# Fitting a minibinder to an XRE-family regulator

A site that mixes hydrophobic patches with charged side chains poses a chemical problem: a binder must bury the patches without leaving the charges dry and unpaired. Our target, a Micromonosporaceae transcriptional regulator with an XRE-family helix-turn-helix domain, offers such a site. Every structure and binding effect here is predicted by computation, not measured.

Target: MASGNPTVRRRRLGLILRLMRTDAGLTGEEVGKRLERSDSWVSRVETARQALRPRDLRDLLSLYGVTNPDIHRELEMLARDSKERRWWSHFGSSITGPYASYIGFEDEGTSLLCFDAAVINGLLQTEEYAKALNSQAIPRLTAEESDRLVEIRLTRQRRLVGDKPLKLWAVMDEAVLRRCFAGPEVQRTQLLHLVDVTLRSPHVSIQILPLVHALHPGMTASFTIIEFPPPDQPIVFNEAVNGMSVEDDTDAHRYRLVFDELRAASLSKAESLKLIRDMVHQIV

Starting binder: MRRRRTRKERERRLLKFLKIAINSGDGATRRSALRRARKEEFAIFLDDDDDDDDAISAFLLRFI

A model of the two together, with the target as the first chain:
Amino acid sequence: MASGNPTVRRRRLGLILRLMRTDAGLTGEEVGKRLERSDSWVSRVETARQALRPRDLRDLLSLYGVTNPDIHRELEMLARDSKERRWWSHFGSSITGPYASYIGFEDEGTSLLCFDAAVINGLLQTEEYAKALNSQAIPRLTAEESDRLVEIRLTRQRRLVGDKPLKLWAVMDEAVLRRCFAGPEVQRTQLLHLVDVTLRSPHVSIQILPLVHALHPGMTASFTIIEFPPPDQPIVFNEAVNGMSVEDDTDAHRYRLVFDELRAASLSKAESLKLIRDMVHQIV
Amino acid sequence: MRRRRTRKERERRLLKFLKIAINSGDGATRRSALRRARKEEFAIFLDDDDDDDDAISAFLLRFI
């Protein structure tokens, strides 16, 4: 039985409503009285223990001074149990809140700039590379969990095709491409896929930070910069042993400078393509 | 080294961006403000998982 995860949306709505209430200077008791409810009802709404009817949400927003109809519509969408049209809602519990949020930012992006320090970015992975990567998970994934995560990763790649494809600039440490953890045939297919994508997709650029003569302090961790339509600023995500983090807006520009330096230290796109082809020929 | 924002600081920023979106008559500005609000919310929920070992969540975040 597939149910979406309305609890995630209700938790988001609950947090927003609590912030609006406290900003308005109102106690839960005052709000409860004004809506002919209890303070416990307000608490249950704010902690996602109570579903909101559209009338109740409108009354709360009116009480908090929120009159903008576009904001009402946004918050009403969070309150609904209706199906979300976005493809990742189809995966339900297989996608956690943070990962669903990341996919949402990626989906809205116009450009993605990434530095890969350990493994190839999911947007460029073949199915078998992704499966092999999942087999290294700690703790271990079930076969079903792994298949679902691979399917999600492949589905994300739809952003690289179509009418307004995501522009992708991937800088990879050379070691990422030489780490043959999945056996030679999976490795060969993965490297040939990078070649194919580069040749067929003018909006995808791949550069390699070489093992020889290149050392940059920014190469110690993987990061992703997502750019959005003007006037919005980029969002930067890091990956570490303790999971993904998001950078503060005041620090995001430093990551673009680091990316530009990594790119400048890297082989040209043409030199990078040649190196990948040479690697393919060296696999026995 | 710049310190990480506290939860209260992130909540203030979330509210700030919501207010910008509420008061905006321009669609691009409203969409940008709502995206910034979602980013602050995302950061809040990431920090809330500090002591919980959600292995599926952590694994997914490691392999963007």

Each mutant is made from, and compared with, the baseline, the best design so far. Mutated residues belong to the binder, and their partners to the target.

## The C-terminal end and helix 1

F59->V shrinks a helix 3 residue that rests against A137, L141 and L149. Predicted classification: affinity-neutral, so the baseline stays. Valine instead touches V241 and forms a backbone hydrogen bond with I138, perhaps offsetting the lost packing.

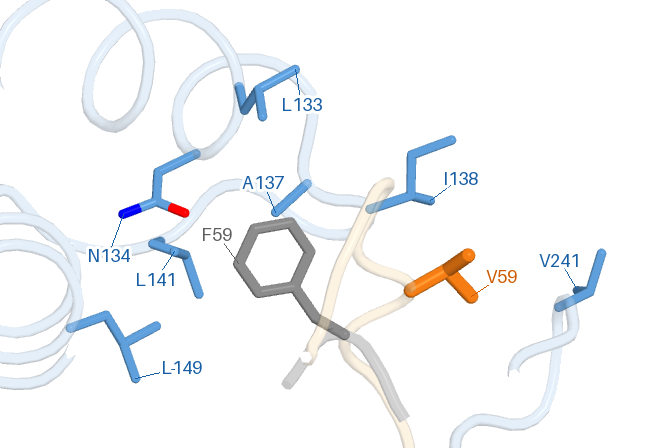
F59->V near target A137, I138, L141 and V241, with the old side chain gray, the new one orange and target residues blue. Dashes in these pictures mark polar contacts in a single prediction; the text follows the consensus of the predictions, so the two can differ.

L15->V/I64->R changes a helix 1 leucine touching D23 and the terminal isoleucine, which lies against Y102, E239 and M244. In this binder, the pair is not predicted to alter binding appreciably, and it is dropped. V15 meets L19, while R64 keeps Y102 and hydrogen-bonds to T224, apparently an even trade.

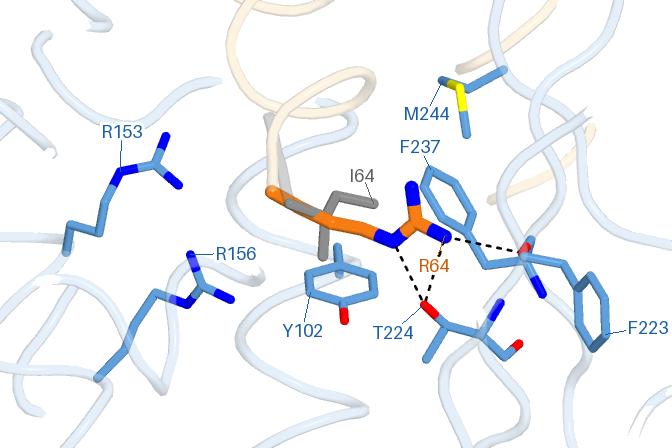
I64->R among target Y102, T224, F237 and M244.

## Helix 2 and its neighbors

R36->Y/L60->R replaces a helix 2 arginine paired with D232 and D249, and a helix 3 leucine grazing T96 and Y99. The mutant's predicted engagement with the target fades. It has no reliable placement, so contacts cannot explain this, though tyrosine could not supply those salt bridges.

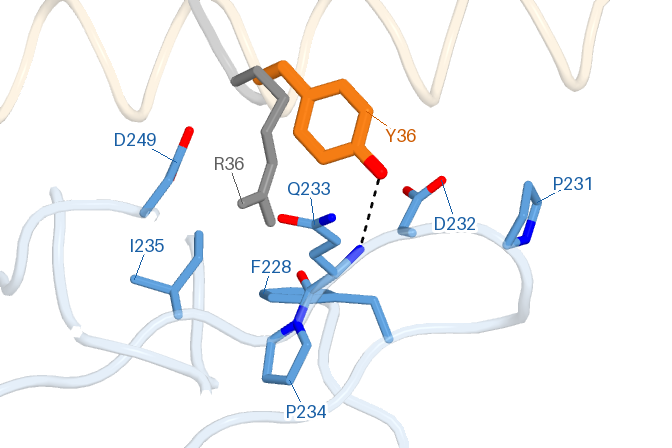
R36->Y near target D232, Q233, I235 and D249.

L34->Y acts on a helix 2 leucine lying against I71 and E74. According to the prediction, it makes the binder better at holding the target, and it becomes the baseline. The hydroxyl hydrogen-bonds to E74, and binder L18 settles against target R12 and L15. Either may help, although the hydrogen bond does not persist in later models.

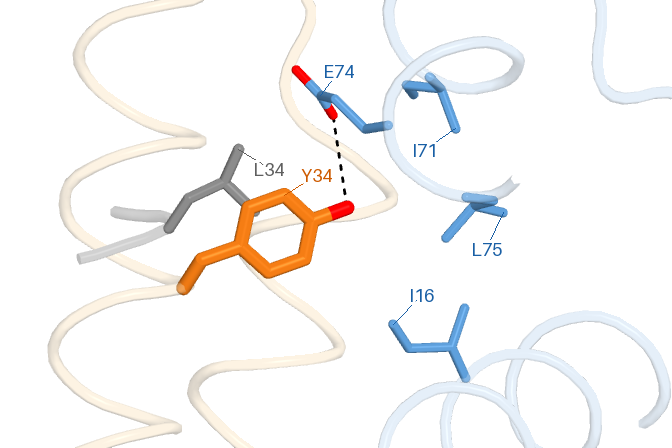
L34->Y beside target I16, I71, E74 and L75.

F42->M/I64->R alters a phenylalanine lodged among P98, S101, F237, M244 and V246, and the terminal isoleucine, now against E239. Should the binder carry both, its affinity is expected to rise, so both are kept. M42 loses M244 but reaches Y102 and F105, while R64 touches Y102 and M244 and hydrogen-bonds to T224. Flexible methionine may fit this hydrophobic patch better, but its effect is not isolated.

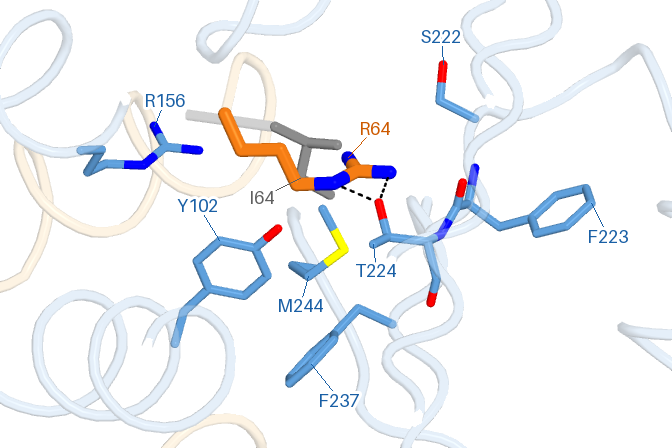
I64->R near target Y102, T224 and M244.

## Helix 3 and the flanks of helix 2

S32->R/I56->E/F59->V changes a serine hydrogen-bonded to D232, an isoleucine skimming L141, E145 and L149, and the phenylalanine against L133, N134 and A137. Predicted classification: strongly affinity-reducing. R32 loses the hydrogen bond, E56 finds no lasting partner, and V59 keeps only A137. Since F59->V alone was tolerated earlier, the other mutations may matter more; glutamate seems ill suited beside leucines and another acid.

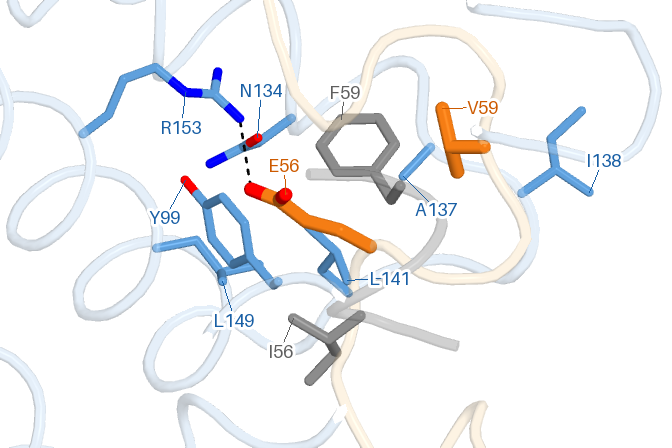
F59->V and I56->E near target N134, A137, L141 and L149.

Y34->L/L46->I/R64->H affects a tyrosine now touching M1, a leucine against P98 and S245, and the arginine bonded to T224. In this binder, the set reduces predicted binding. The binder shifts: L34 returns to I71 and E74, I46 keeps only P98, and H64 swaps T224 for E239. Undoing the favorable tyrosine plausibly contributes.

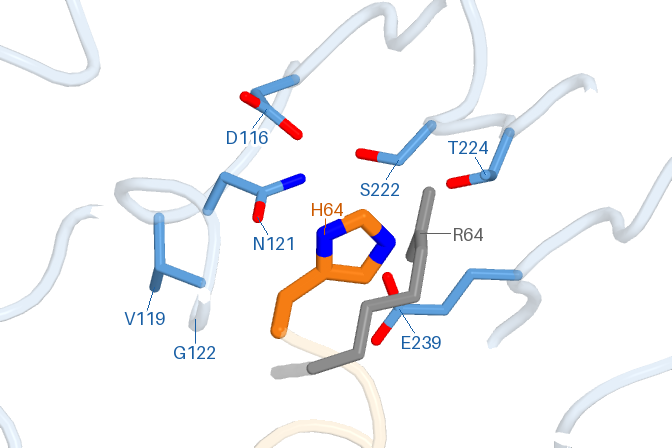
R64->H near target G122, T224 and E239.

S32->R/A55->P replaces the serine bonded to D232 and a helix 3 alanine with no persistent partner. The mutant's engagement likely weakens in the model. R32 lies against P231 and D232 without forming a salt bridge, and P55 meets P139. The lost hydrogen bond or proline's strain on a helix could be responsible.

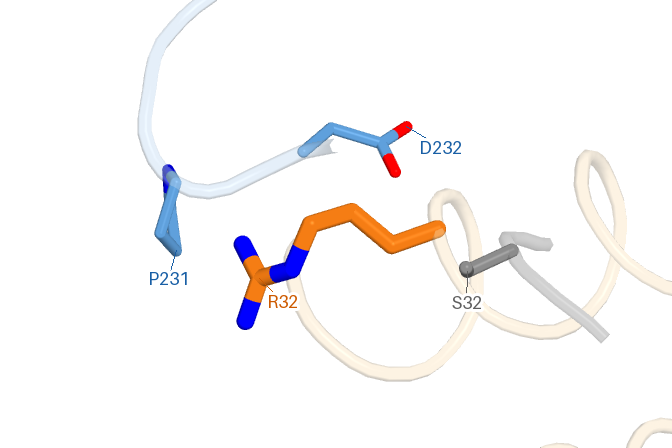
S32->R beside target P231 and D232.

## The acidic loops and the hydrophobic center

R36->H/E41->R/I56->V changes the arginine paired with D249, a helix 2 glutamate paired with R12, and the isoleucine skimming L149. According to the prediction, the binder becomes far worse at holding the target. No dependable pose emerges to show why, but histidine is mostly uncharged, and R41 would confront R12 with a like charge.

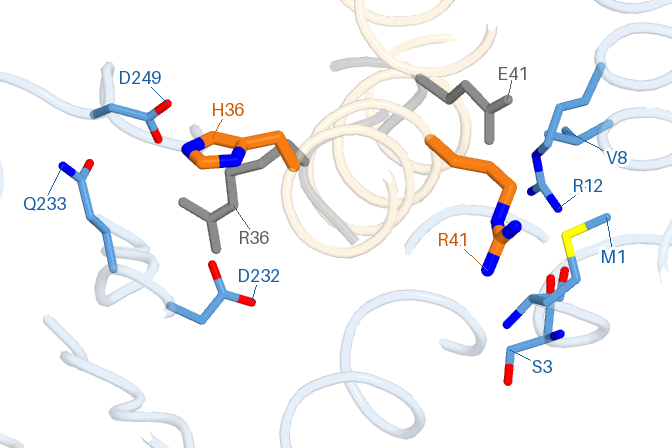
R36->H and E41->R, overlaid on the earlier design's pose, near target R12, D232 and D249.

K39->V/S57->D/L60->G changes a helix 2 lysine that touches I235 and V246 and pairs with D249, a helix 3 serine brushing P98 and Y99, and the leucine now against Y99 and L149. With these, affinity is expected to rise, and the mutant becomes the baseline. V39 gives up the salt bridge but adds F105, D57 hydrogen-bonds to the backbone of G97 and Y99, and G60 makes little contact. Binder R5 and R10 also pair with target E247. Hydrophobic fit and backbone recognition may both help, but the credit cannot be divided.

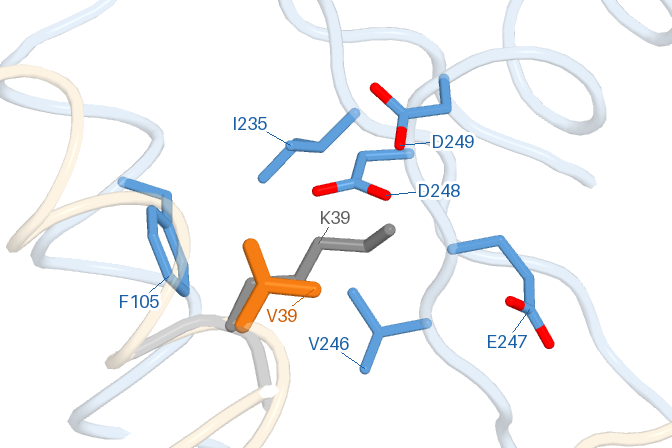
K39->V near target F105, I235, V246 and D249.

## The loops and the outer salt bridges

D49->M/F63->Y alters a loop aspartate without a stable partner and a tail phenylalanine lying against V119 and L133. Predicted classification: affinity-neutral, leaving the baseline unchanged. M49 reaches P98, and Y63 preserves the ring's contacts and the backbone hydrogen bond to R153, suggesting that either ring fits.

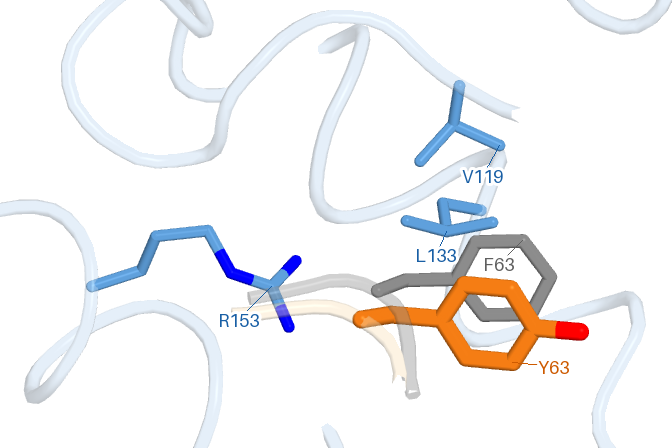
F63->Y beside target V119, L133 and R153.

R13->F/R30->A/F59->V removes a helix 1 arginine paired with D248 and D249, a helix 2 arginine paired with D70 and E74, and the ring against L133, A137 and L149. In this binder, the set sharply reduces predicted binding. The pose moves: F13 has no regular partner, A30 only grazes N68, and V59 bonds to I138 through its backbone. Given the earlier tolerance of valine, the lost salt bridges are the likelier cause.

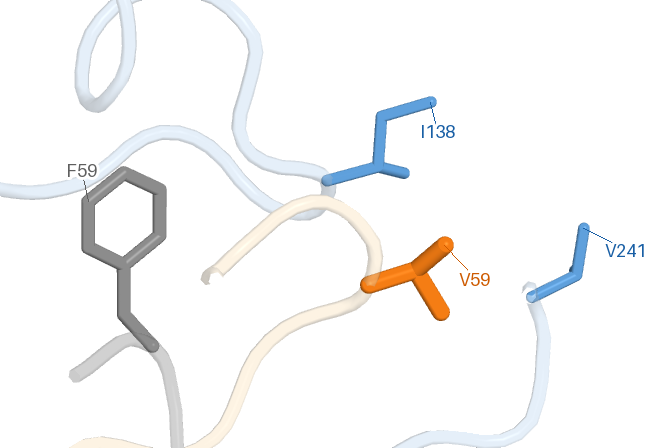
F59->V near target I138 and V241, with the old binder overlaid on the new pose.

R13->H/F63->E changes the same helix 1 arginine and the ring against V119 and L133. The mutant's modelled engagement drops steeply. The binder repositions, H13 loses the aspartates, and E63 moves to Y99 and R156. Probably histidine cannot replace the charge, nor glutamate the hydrophobic ring.

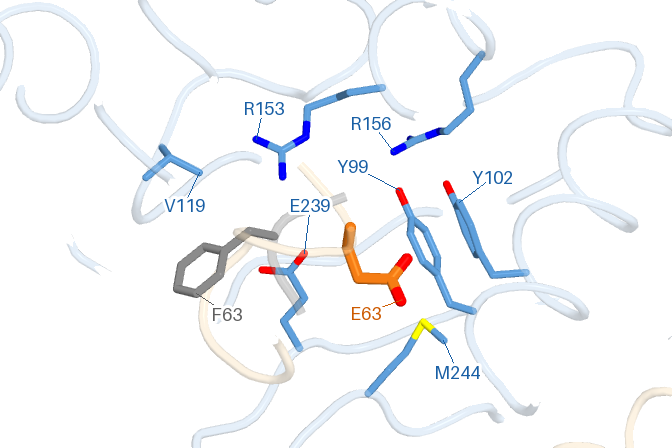
F63->E near target Y99, V119, R153 and R156.

R4->Y/Y34->I/F63->L alters an unengaged loop arginine, the tyrosine now lightly touching I16, E74 and L75, and the same ring. According to the prediction, the binder holds the target less well. Y4 and I34 make only glancing contacts, and L63 keeps L133 but loses V119. Binder L18 also leaves target R12 and L15, as it did when Y34 reverted to leucine, hinting that tyrosine supports helix 1 indirectly.

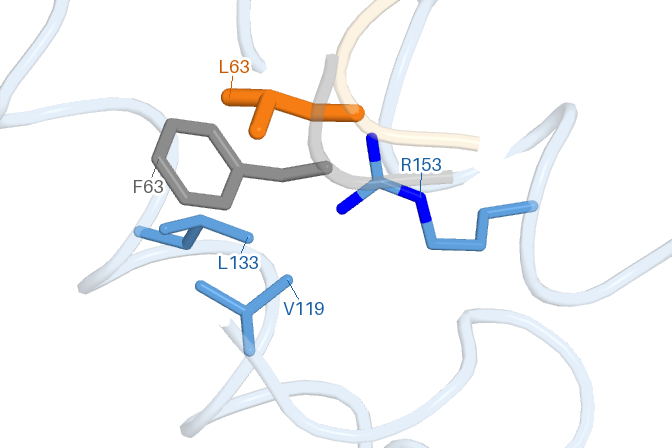
F63->L beside target V119, L133 and R153.

## The whole interface

The best design carries L34->Y/K39->V/F42->M/S57->D/L60->G/I64->R. Its interface is confidently modelled, and its predicted binding is far better than the starting binder's.

Final binder: MRRRRTRKERERRLLKFLKIAINSGDGATRRSAYRRARVEEMAIFLDDDDDDDDAIDAFGLRFR

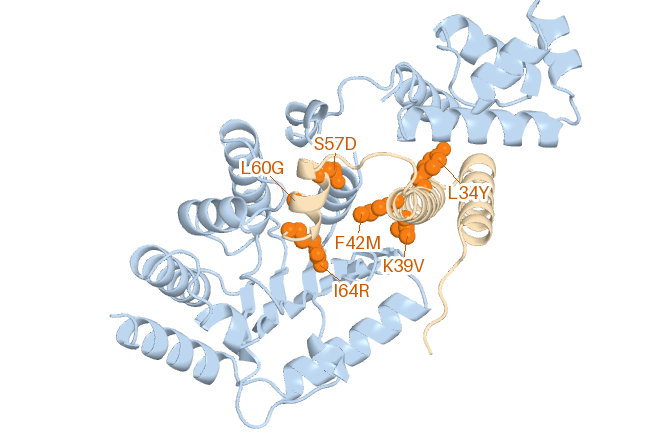
The final complex, with the target pale blue, the binder pale orange and the side chains that differ from the start as orange spheres.

The predictions favor a hydrophobic center with complementary charges around it, though most evidence comes from combined mutations. Binder V39, M42 and L46 cover the target patch around P98, F105 and V246, while binder L18 and I22 meet target I16 and its neighbors. Arginines at 13, 30 and 36 suit the target's acidic groups, and glutamate at 41 suits target R12. The models also favor tyrosine at 34, aspartate at 57 for the target's G97 and Y99 backbone, and an aromatic ring at 63. Position 64 accommodates arginine, and 59 tolerated valine in the starting design.

On the same predictions, avoid stripping those arginines, reversing the charge at 41, putting arginine at 32, or placing acids at 56 and 63, which face largely hydrophobic surface.